Design review of a nanobody against an Amphimedon queenslandica PDZ domain

The starting design is a 125-residue nanobody that rests its CDR2 and CDR3 loops against the strands and an adjoining loop of its target, a PDZ domain-containing protein from Amphimedon queenslandica. None of these binders has been made or tested; all structures and binding effects are predictions.

Target sequence: MECSTVIAASTLELVQIIVGLSPGQGLGLSIVGRRGSPTGDVPIYVKRILPESVLQKDSKIKTGDELVVVNDLIIHNVTKDYATEALTNVQGTVRLLLIQDL

Starting design: EVQLLESGGGEVQPGGSLRLSCAASGFTISRYATSWYRQAPGKQREWVSTILYLGITEYAESVKGRFTISRDNAKNTLYLQMSSLRAEDTAVYYCAKLAYPGGGRMRDPSDYGYWGQGTLVTVKP

Here is the predicted structure of the unmutated complex.
Amino acid sequence: MECSTVIAASTLELVQIIVGLSPGQGLGLSIVGRRGSPTGDVPIYVKRILPESVLQKDSKIKTGDELVVVNDLIIHNVTKDYATEALTNVQGTVRLLLIQDL
Amino acid sequence: EVQLLESGGGEVQPGGSLRLSCAASGFTISRYATSWYRQAPGKQREWVSTILYLGITEYAESVKGRFTISRDNAKNTLYLQMSSLRAEDTAVYYCAKLAYPGGGRMRDPSDYGYWGQGTLVTVKP
């Protein structure tokens, strides 16, 4: 039976974050992807949020959050390199969709 | 061979409801993001809704609160429950599968590898 464990007491929540970037400004976010999954079902997690970044100042993002969407781009179930490229190419208004354990 | 077969379209009065189905074969629907798009006469295809592989749902602003995307993994079928229908919802509705099991832009039709033939929804004026 594929993972059918009931997570009824789970505090996982879907969190949307919207931030604005000045031209040339990055998100100030580093990520980690988990290795070891032969299927590529590896979540992308927030590893570090740089000090003084727009994310540090104005959002509820936390280390350990799972990142699933950037703007309209799905980055769930992707390689770390794919997700990194997506995050470095954002401009202007950026929407992040996260799964957060509260 | 991947196939997507839409059904459930028809004529309805304003304020009415319809439920669209998209029977999928050739892939496991729970492993890919799948979407509904629509195309009104003379317009480009418009993104309506996506269900992600973890069951997270996304909606175009124009349908949020009125439409619900869902799937039945045992039947390998995608659904769109449409309520509070309006004249501007009149369109051919398509289901579509992203080309890869991960990644892709929900709102970019070119990232979708397979499309159904569509089912017509007409909301009477």

Numbering is sequential along each chain and follows no antibody scheme. In CDR2, binder Leu52, Tyr53 and Leu54 cover target Ile74, His76 and Asn77, while Ile56 meets target Leu14 and Ile99, and Glu58 pairs with target Arg95. In CDR3, binder residues 104 to 107 run alongside target Asp72 to Ile74, joined by backbone hydrogen bonds. Each round mutates the working design, the best binder so far, and is judged against it.

Round 1 combines Arg31Tyr, Leu54Glu and Arg105Tyr. Arg31 has no steady contact, Leu54 touches target His76, and Arg105 lies against target Leu73 and salt-bridges Asp72. In the prediction, the set seems to hurt binding badly. No reliable pose emerges, but losing the salt bridge and placing an acid near target Glu66 are plausible causes.

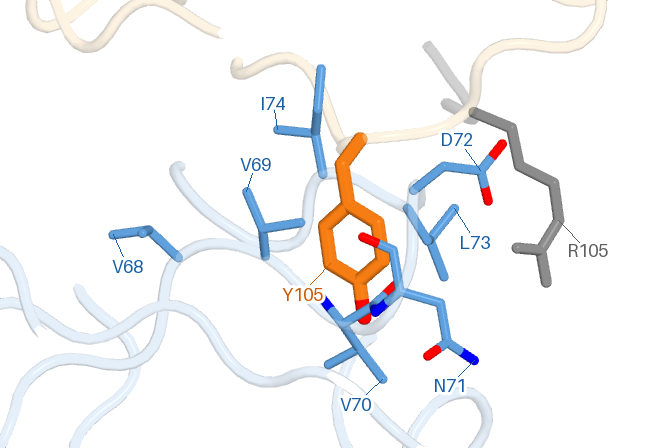
Arg105Tyr overlaid on the earlier pose near target Asp72 and Leu73, with the old side chain gray, the new one orange and target residues blue. The close-ups each come from a single predicted structure, whose polar contacts are dashed; the text counts only contacts that most of the models share.

Round 2 tries Pro101Asn and Met106Tyr. Pro101 grazes target Asn77, while Met106 sits against target Val69, Asp72 and Ile74. The variant is predicted to bind less tightly than the working design. Asn101 has no steady partner, and Tyr106 leaves target Val69 and hydrogen-bonds to Arg95. The pose shifts, giving binder Arg107 a salt bridge but breaking that of Arg105 and the bond from Gly104 to target Tyr82. The hydroxyl may be drawing the ring away from a hydrophobic site.

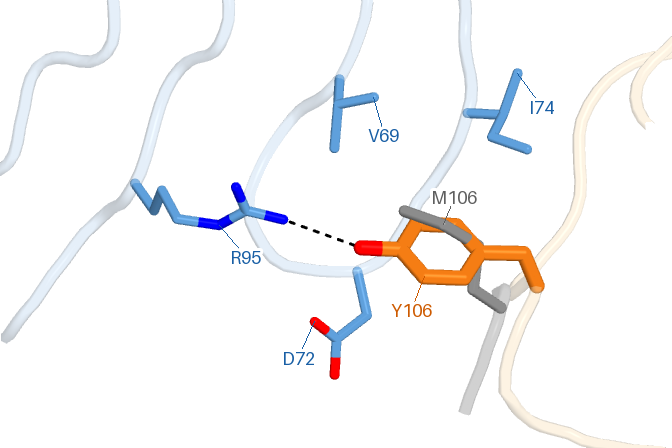
Met106Tyr with target Val69, Asp72, Ile74 and Arg95.

Round 3 makes Leu54Ser, Met106Pro and Arg107Thr, changing the residue on target His76 and two whose backbones bond to target Asp72. When these are modeled, the complex is greatly destabilized and has no dependable pose. Proline lacks an amide hydrogen, so it could disrupt the backbone pairing, though the other mutations may contribute.

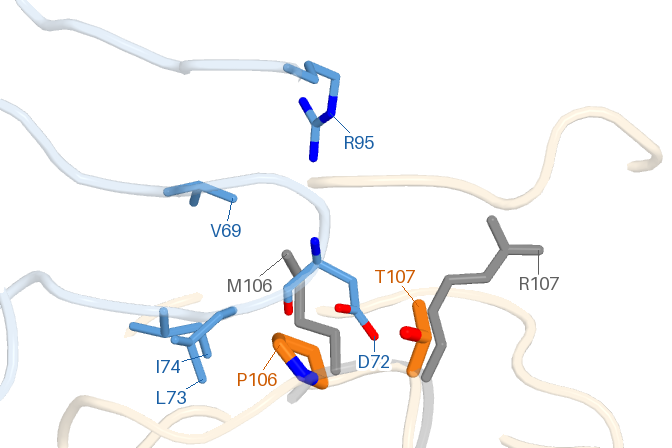
Met106Pro and Arg107Thr overlaid on the earlier pose near target Val69, Asp72 and Ile74.

Round 4 pairs Leu54Tyr with Arg107Thr, replacing residues that touch target His76 and Asp72 respectively. The pair seems to help predicted binding, and both mutations enter the working design. Tyr54 keeps the contact with target His76, reaches Ile99 and hydrogen-bonds to Glu66, while Thr107 bonds to target Asp72. Tyrosine probably suits this mix of nonpolar surface and an acid, but neither mutation is tested alone.

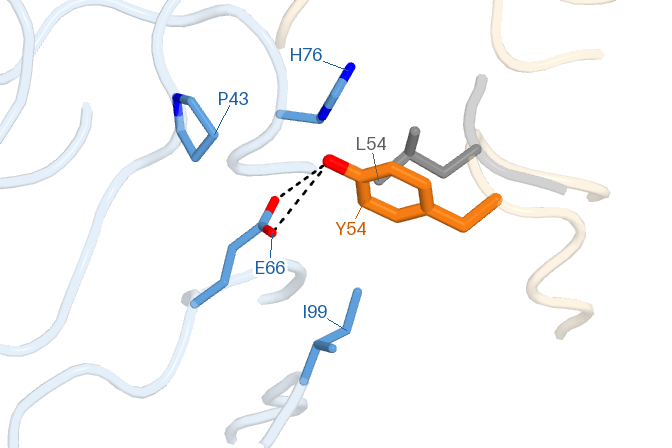
Leu54Tyr with target Pro43, Glu66, His76 and Ile99.

Round 5 introduces Pro101His, Gly104Ile and Met106Lys. Pro101 brushes target His76 and Asn77, the Gly104 backbone bonds to target Ile74 and Tyr82, and Met106 covers target Val69 and Ile74. This variant is expected to bind far less tightly. It cannot be placed with confidence, perhaps because isoleucine crowds the paired backbones and lysine brings charge onto a hydrophobic patch.

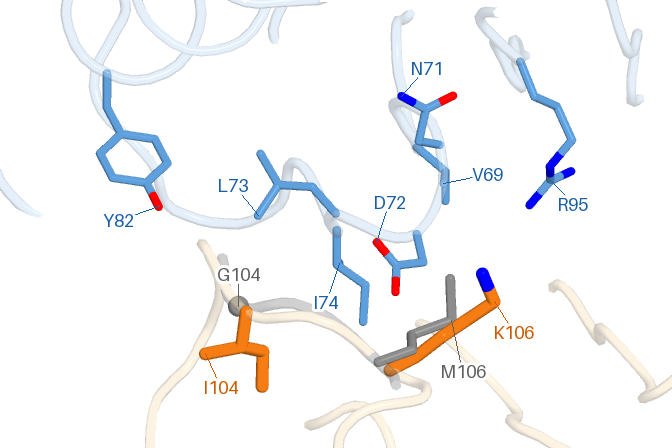
Met106Lys and Gly104Ile with target Val69, Asp72, Ile74 and Tyr82.

Round 6 tests Tyr53Arg and Thr107Ser. Tyr53 leans on target His76, and Thr107 hydrogen-bonds to target Asp72. Modeling the pair destabilizes the complex. Yet both contacts survive, and Arg53 adds a salt bridge to target Asp41, so the contacts do not explain the loss.

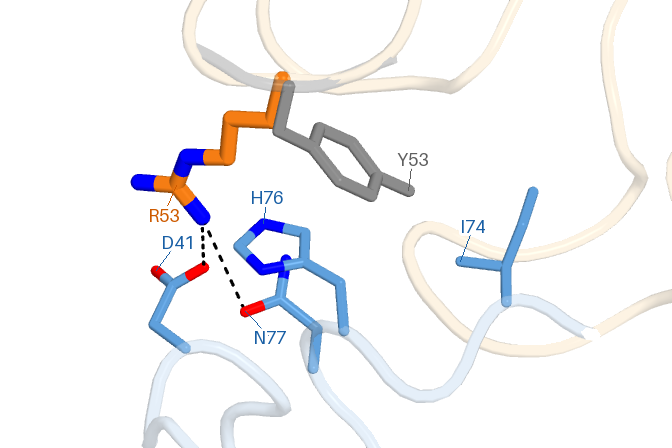
Tyr53Arg with target Asp41, Ile74, His76 and Asn77.

Round 7 makes Ile56Tyr and Gly104Ala. Ile56 now rests on target Leu14 and Val68, and Gly104 bonds to target Ile74 and Tyr82. Together they seem to hurt computed binding severely. Tyr56 trades target Val68 for Leu97. Ala104 keeps its bond to target Ile74, but the Tyr82 bond passes to binder Gly103, which releases target His76. Even a methyl group may force the loop to slip, although the larger residue at 56 could also be costly.

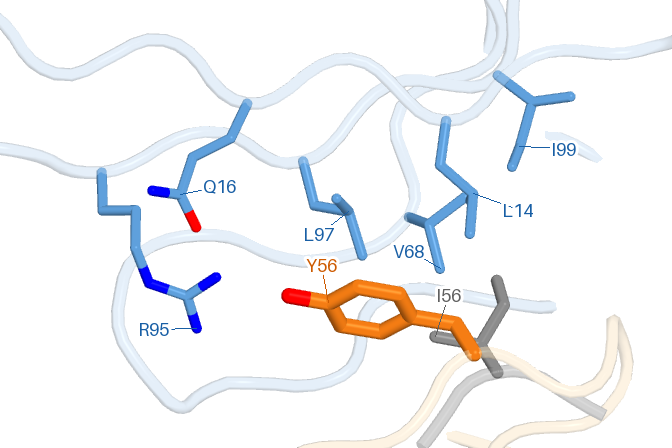
Ile56Tyr with target Leu14, Val68 and Leu97.

Round 8 is the single mutation Met106Phe, at the residue lying against target Val69, Asp72 and Ile74. The variant is predicted to bind more tightly and becomes the working design. Phe106 keeps those contacts and the backbone bond to target Asp72. Elsewhere, binder Tyr53 gains contact with target Ile74 and Thr107 settles against target Asp72, while Tyr54 leaves target His76. A rigid, wholly nonpolar ring probably fills this site better than flexible methionine, without tyrosine's need for a hydrogen-bond partner.

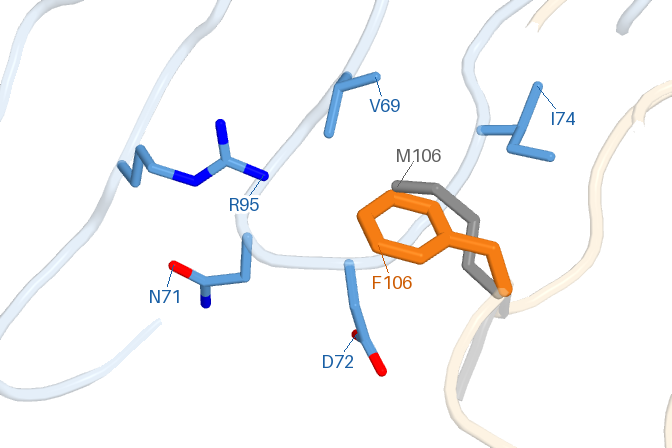
Met106Phe with target Val69, Asp72 and Ile74.

Round 9 combines Tyr54Trp and Gly103Ser. Tyr54 bonds to target Glu66 and touches Ile99, while Gly103 pairs with the backbone of target His76. The modeled complex is strongly destabilized. Trp54 spreads over target Leu14, Val68, Val69, His76 and Ile99 but loses Glu66. Ser103 cedes its backbone bond to binder Gly102, Gly104 loses target Tyr82, and Phe106 loses target Val69. Broader packing apparently cannot repay the lost bonds and disturbed CDR3.

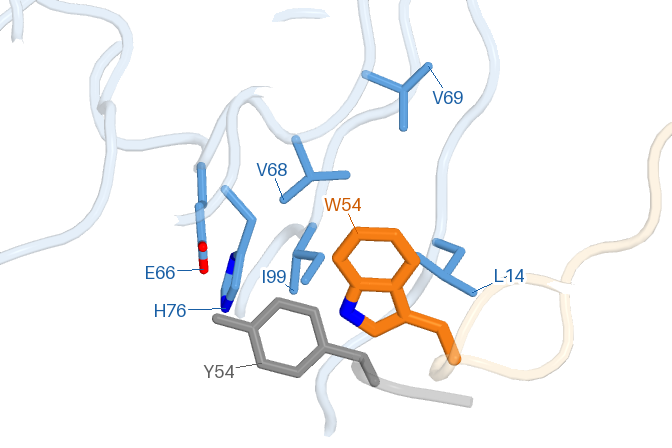
Tyr54Trp with target Leu14, Glu66, Val68, His76 and Ile99.

Round 10 tries Pro101Tyr and Thr107Arg. Pro101 only skims target Asn77, and Thr107 bonds to target Asp72. The pair seems not to matter for predicted binding, so the working design stands. Tyr101 hydrogen-bonds to target Asp41 and lies against Asn77, while Arg107 touches target Asp72 without the bond. A gain and a loss may cancel, or both may be minor.

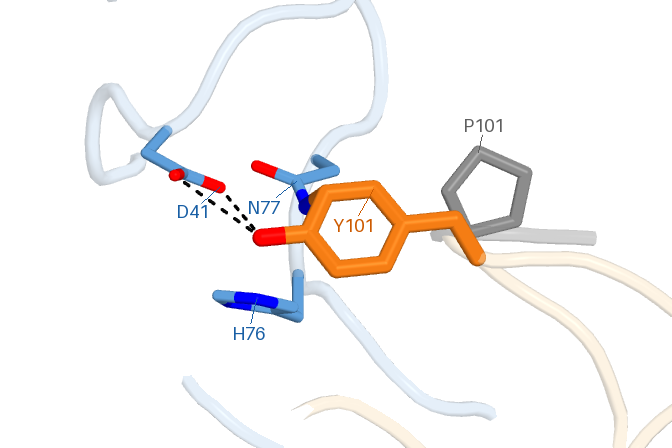
Pro101Tyr with target Asp41, His76 and Asn77.

Round 11 introduces Leu98Tyr, Gly103Met and Gly104Asp. Leu98 hardly reaches target Ile74, whereas the glycine backbones bond to target His76, Ile74 and Tyr82. The variant is computed to bind much less tightly. With no trustworthy pose, one can only infer that side chains crowd this close approach, or that the new acid is unwelcome near target Asp72.

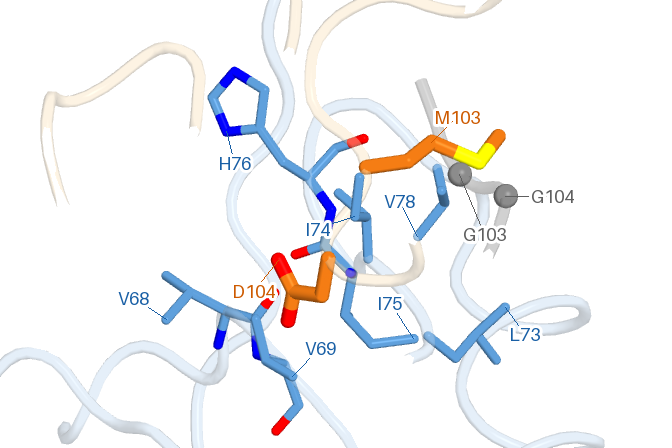
Gly103Met and Gly104Asp overlaid on the earlier pose near target Leu73, Ile74 and His76.

Round 12 makes Tyr54His, Pro101Glu and Gly104Leu. Tyr54 engages target Glu66 and Ile99, Pro101 grazes target Asn77, and Gly104 bonds to target Ile74 and Tyr82. Once these are modeled, the complex is less stable. His54 touches target Val68 and Ile99 but misses Glu66, and Glu101 makes only glancing contacts. With Leu104, as with alanine, binder Gly103 takes over the bond to target Tyr82 and abandons His76. Both the slip and the missing Glu66 bond may count.

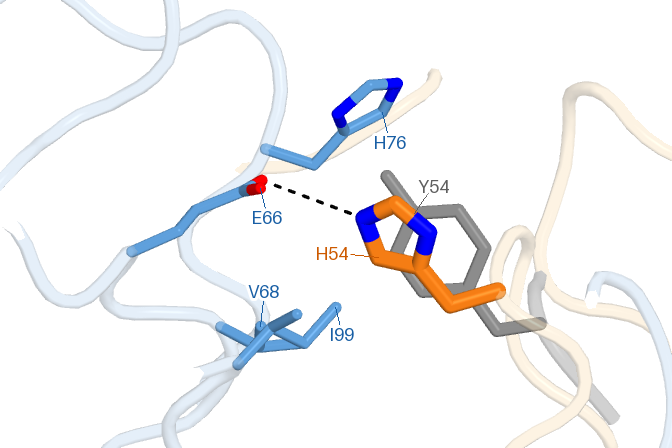
Tyr54His with target Glu66, Val68, His76 and Ile99.

Round 13 tests Leu52Gln, Glu58Tyr and Phe106Tyr. Leu52 and Phe106 both press on target Ile74, and Glu58 salt-bridges target Arg95. These mutations seem very harmful to predicted binding, and no convincing pose results. The likely costs are added polarity around target Ile74 and removal of a charge pair.

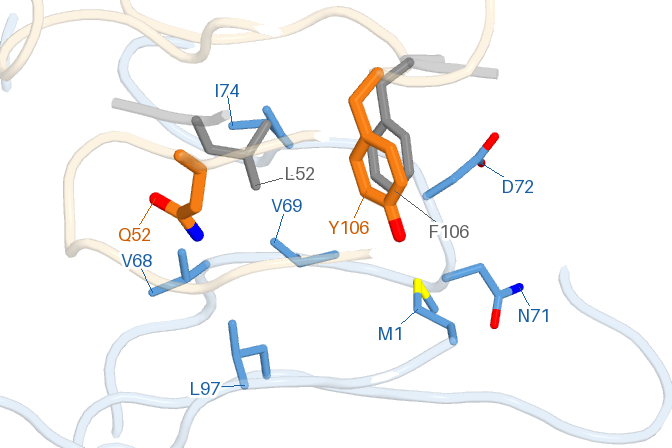
Phe106Tyr and Leu52Gln with target Val68, Val69, Asp72 and Ile74.

Round 14 combines Ala33Val, Gly102Thr and Pro109Glu. Ala33, in CDR1, just reaches target Ile74, Gly102 skims target His76, Asn77 and Val78, and Pro109 has no steady contact. The variant is predicted to bind more tightly, and all three mutations are carried forward. Val33 now rests against target Ile74. Thr102 touches target Val78 and bonds to the His76 backbone, which binder Gly103 releases. Tyr54 regains target His76, and Glu109 has no steady partner. Modest enlargements probably close gaps at 33 and 102, though their separate shares are unknown.

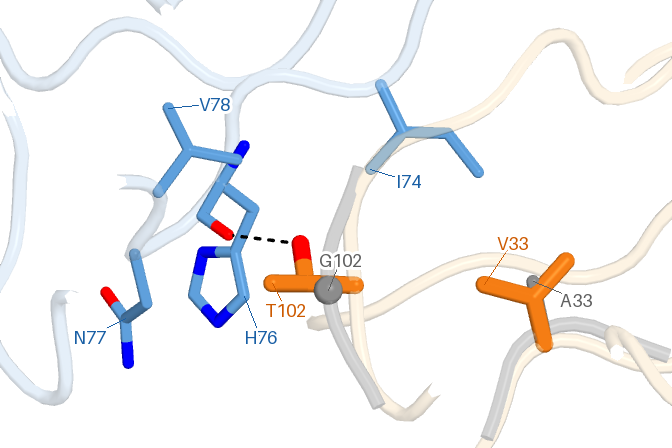
Gly102Thr and Ala33Val with target Ile74, His76, Asn77 and Val78.

Round 15 tries Tyr54Arg, Thr102Val and Phe106Thr. Tyr54 spans target Glu66, Val68, His76 and Ile99, Thr102 holds target His76 and Val78, and Phe106 covers target Val69 and Ile74. In the model, the complex is heavily destabilized and its pose is uncertain. Valine lacks the hydroxyl available for bonding at 102, and removing both aromatic rings probably sacrifices considerable packing.

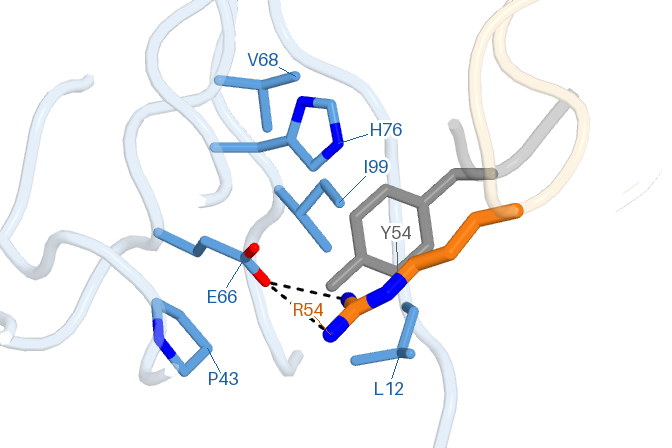
Tyr54Arg with target Glu66, Val68, His76 and Ile99.

Round 16 joins Tyr54Lys to the reversions Val33Ala and Thr102Gly. The outgoing residues engage target Glu66, Ile74 and the His76 backbone respectively. The combination seems to hurt modeled binding. Lys54 salt-bridges target Glu66 but loses the ring's packing, while Ala33 and Gly102 return to faint contact. Binder Tyr53 gains a bond to target Glu66 and Gly103 recovers its bond to target His76, but these polar gains apparently fall short of the packing lost.

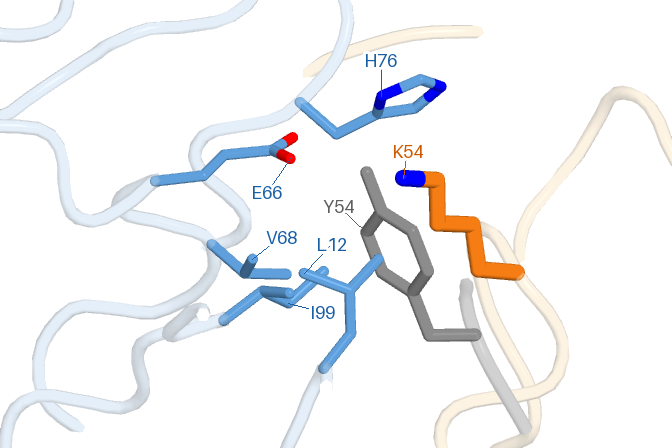
Tyr54Lys with target Glu66, Val68, His76 and Ile99.

The best design overall comes from round 14. It carries Ala33Val, Leu54Tyr, Gly102Thr, Met106Phe, Arg107Thr and Pro109Glu, has a confidently modeled interface, and is predicted to bind far better than the start.

Final design: EVQLLESGGGEVQPGGSLRLSCAASGFTISRYVTSWYRQAPGKQREWVSTILYYGITEYAESVKGRFTISRDNAKNTLYLQMSSLRAEDTAVYYCAKLAYPTGGRFTDESDYGYWGQGTLVTVKP

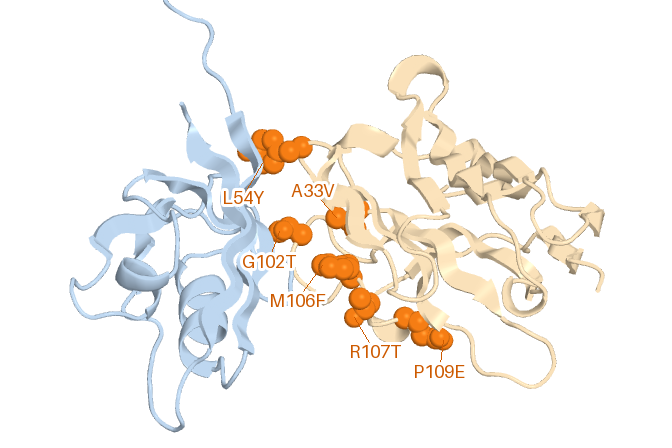
The whole final complex, with the target pale blue, the binder pale orange and side chains that differ from the start as orange spheres.

The predictions favor a binder that surrounds target Ile74 with nonpolar surface, here from Val33, Leu52, the Tyr53 ring and Phe106. Phenylalanine at 106 has the firmest support, as the only mutation tested alone. Every variant with tyrosine, threonine, lysine or proline there fares worse. Glycine is favored at binder 103 and 104, probably because it lets CDR3 lie close enough for Gly104 to bond to target Ile74 and Tyr82.

Around that core, the predictions favor side chains that both pack and hydrogen-bond: tyrosine at 54 for target Glu66 and Ile99, and threonine at 102 for target His76 and Val78. The best design also keeps Ile56 on target Leu14, Glu58 opposite target Arg95, and Arg105 and Thr107 at target Asp72, although 107 appears more tolerant. With the caution that the losses all come from combined mutations, the things to avoid are polar side chains on the patch formed by target Val69 and Ile74, any side chain at binder 103 or 104, and trading the tyrosine at 53 or 54 for a charge, even one that makes a salt bridge.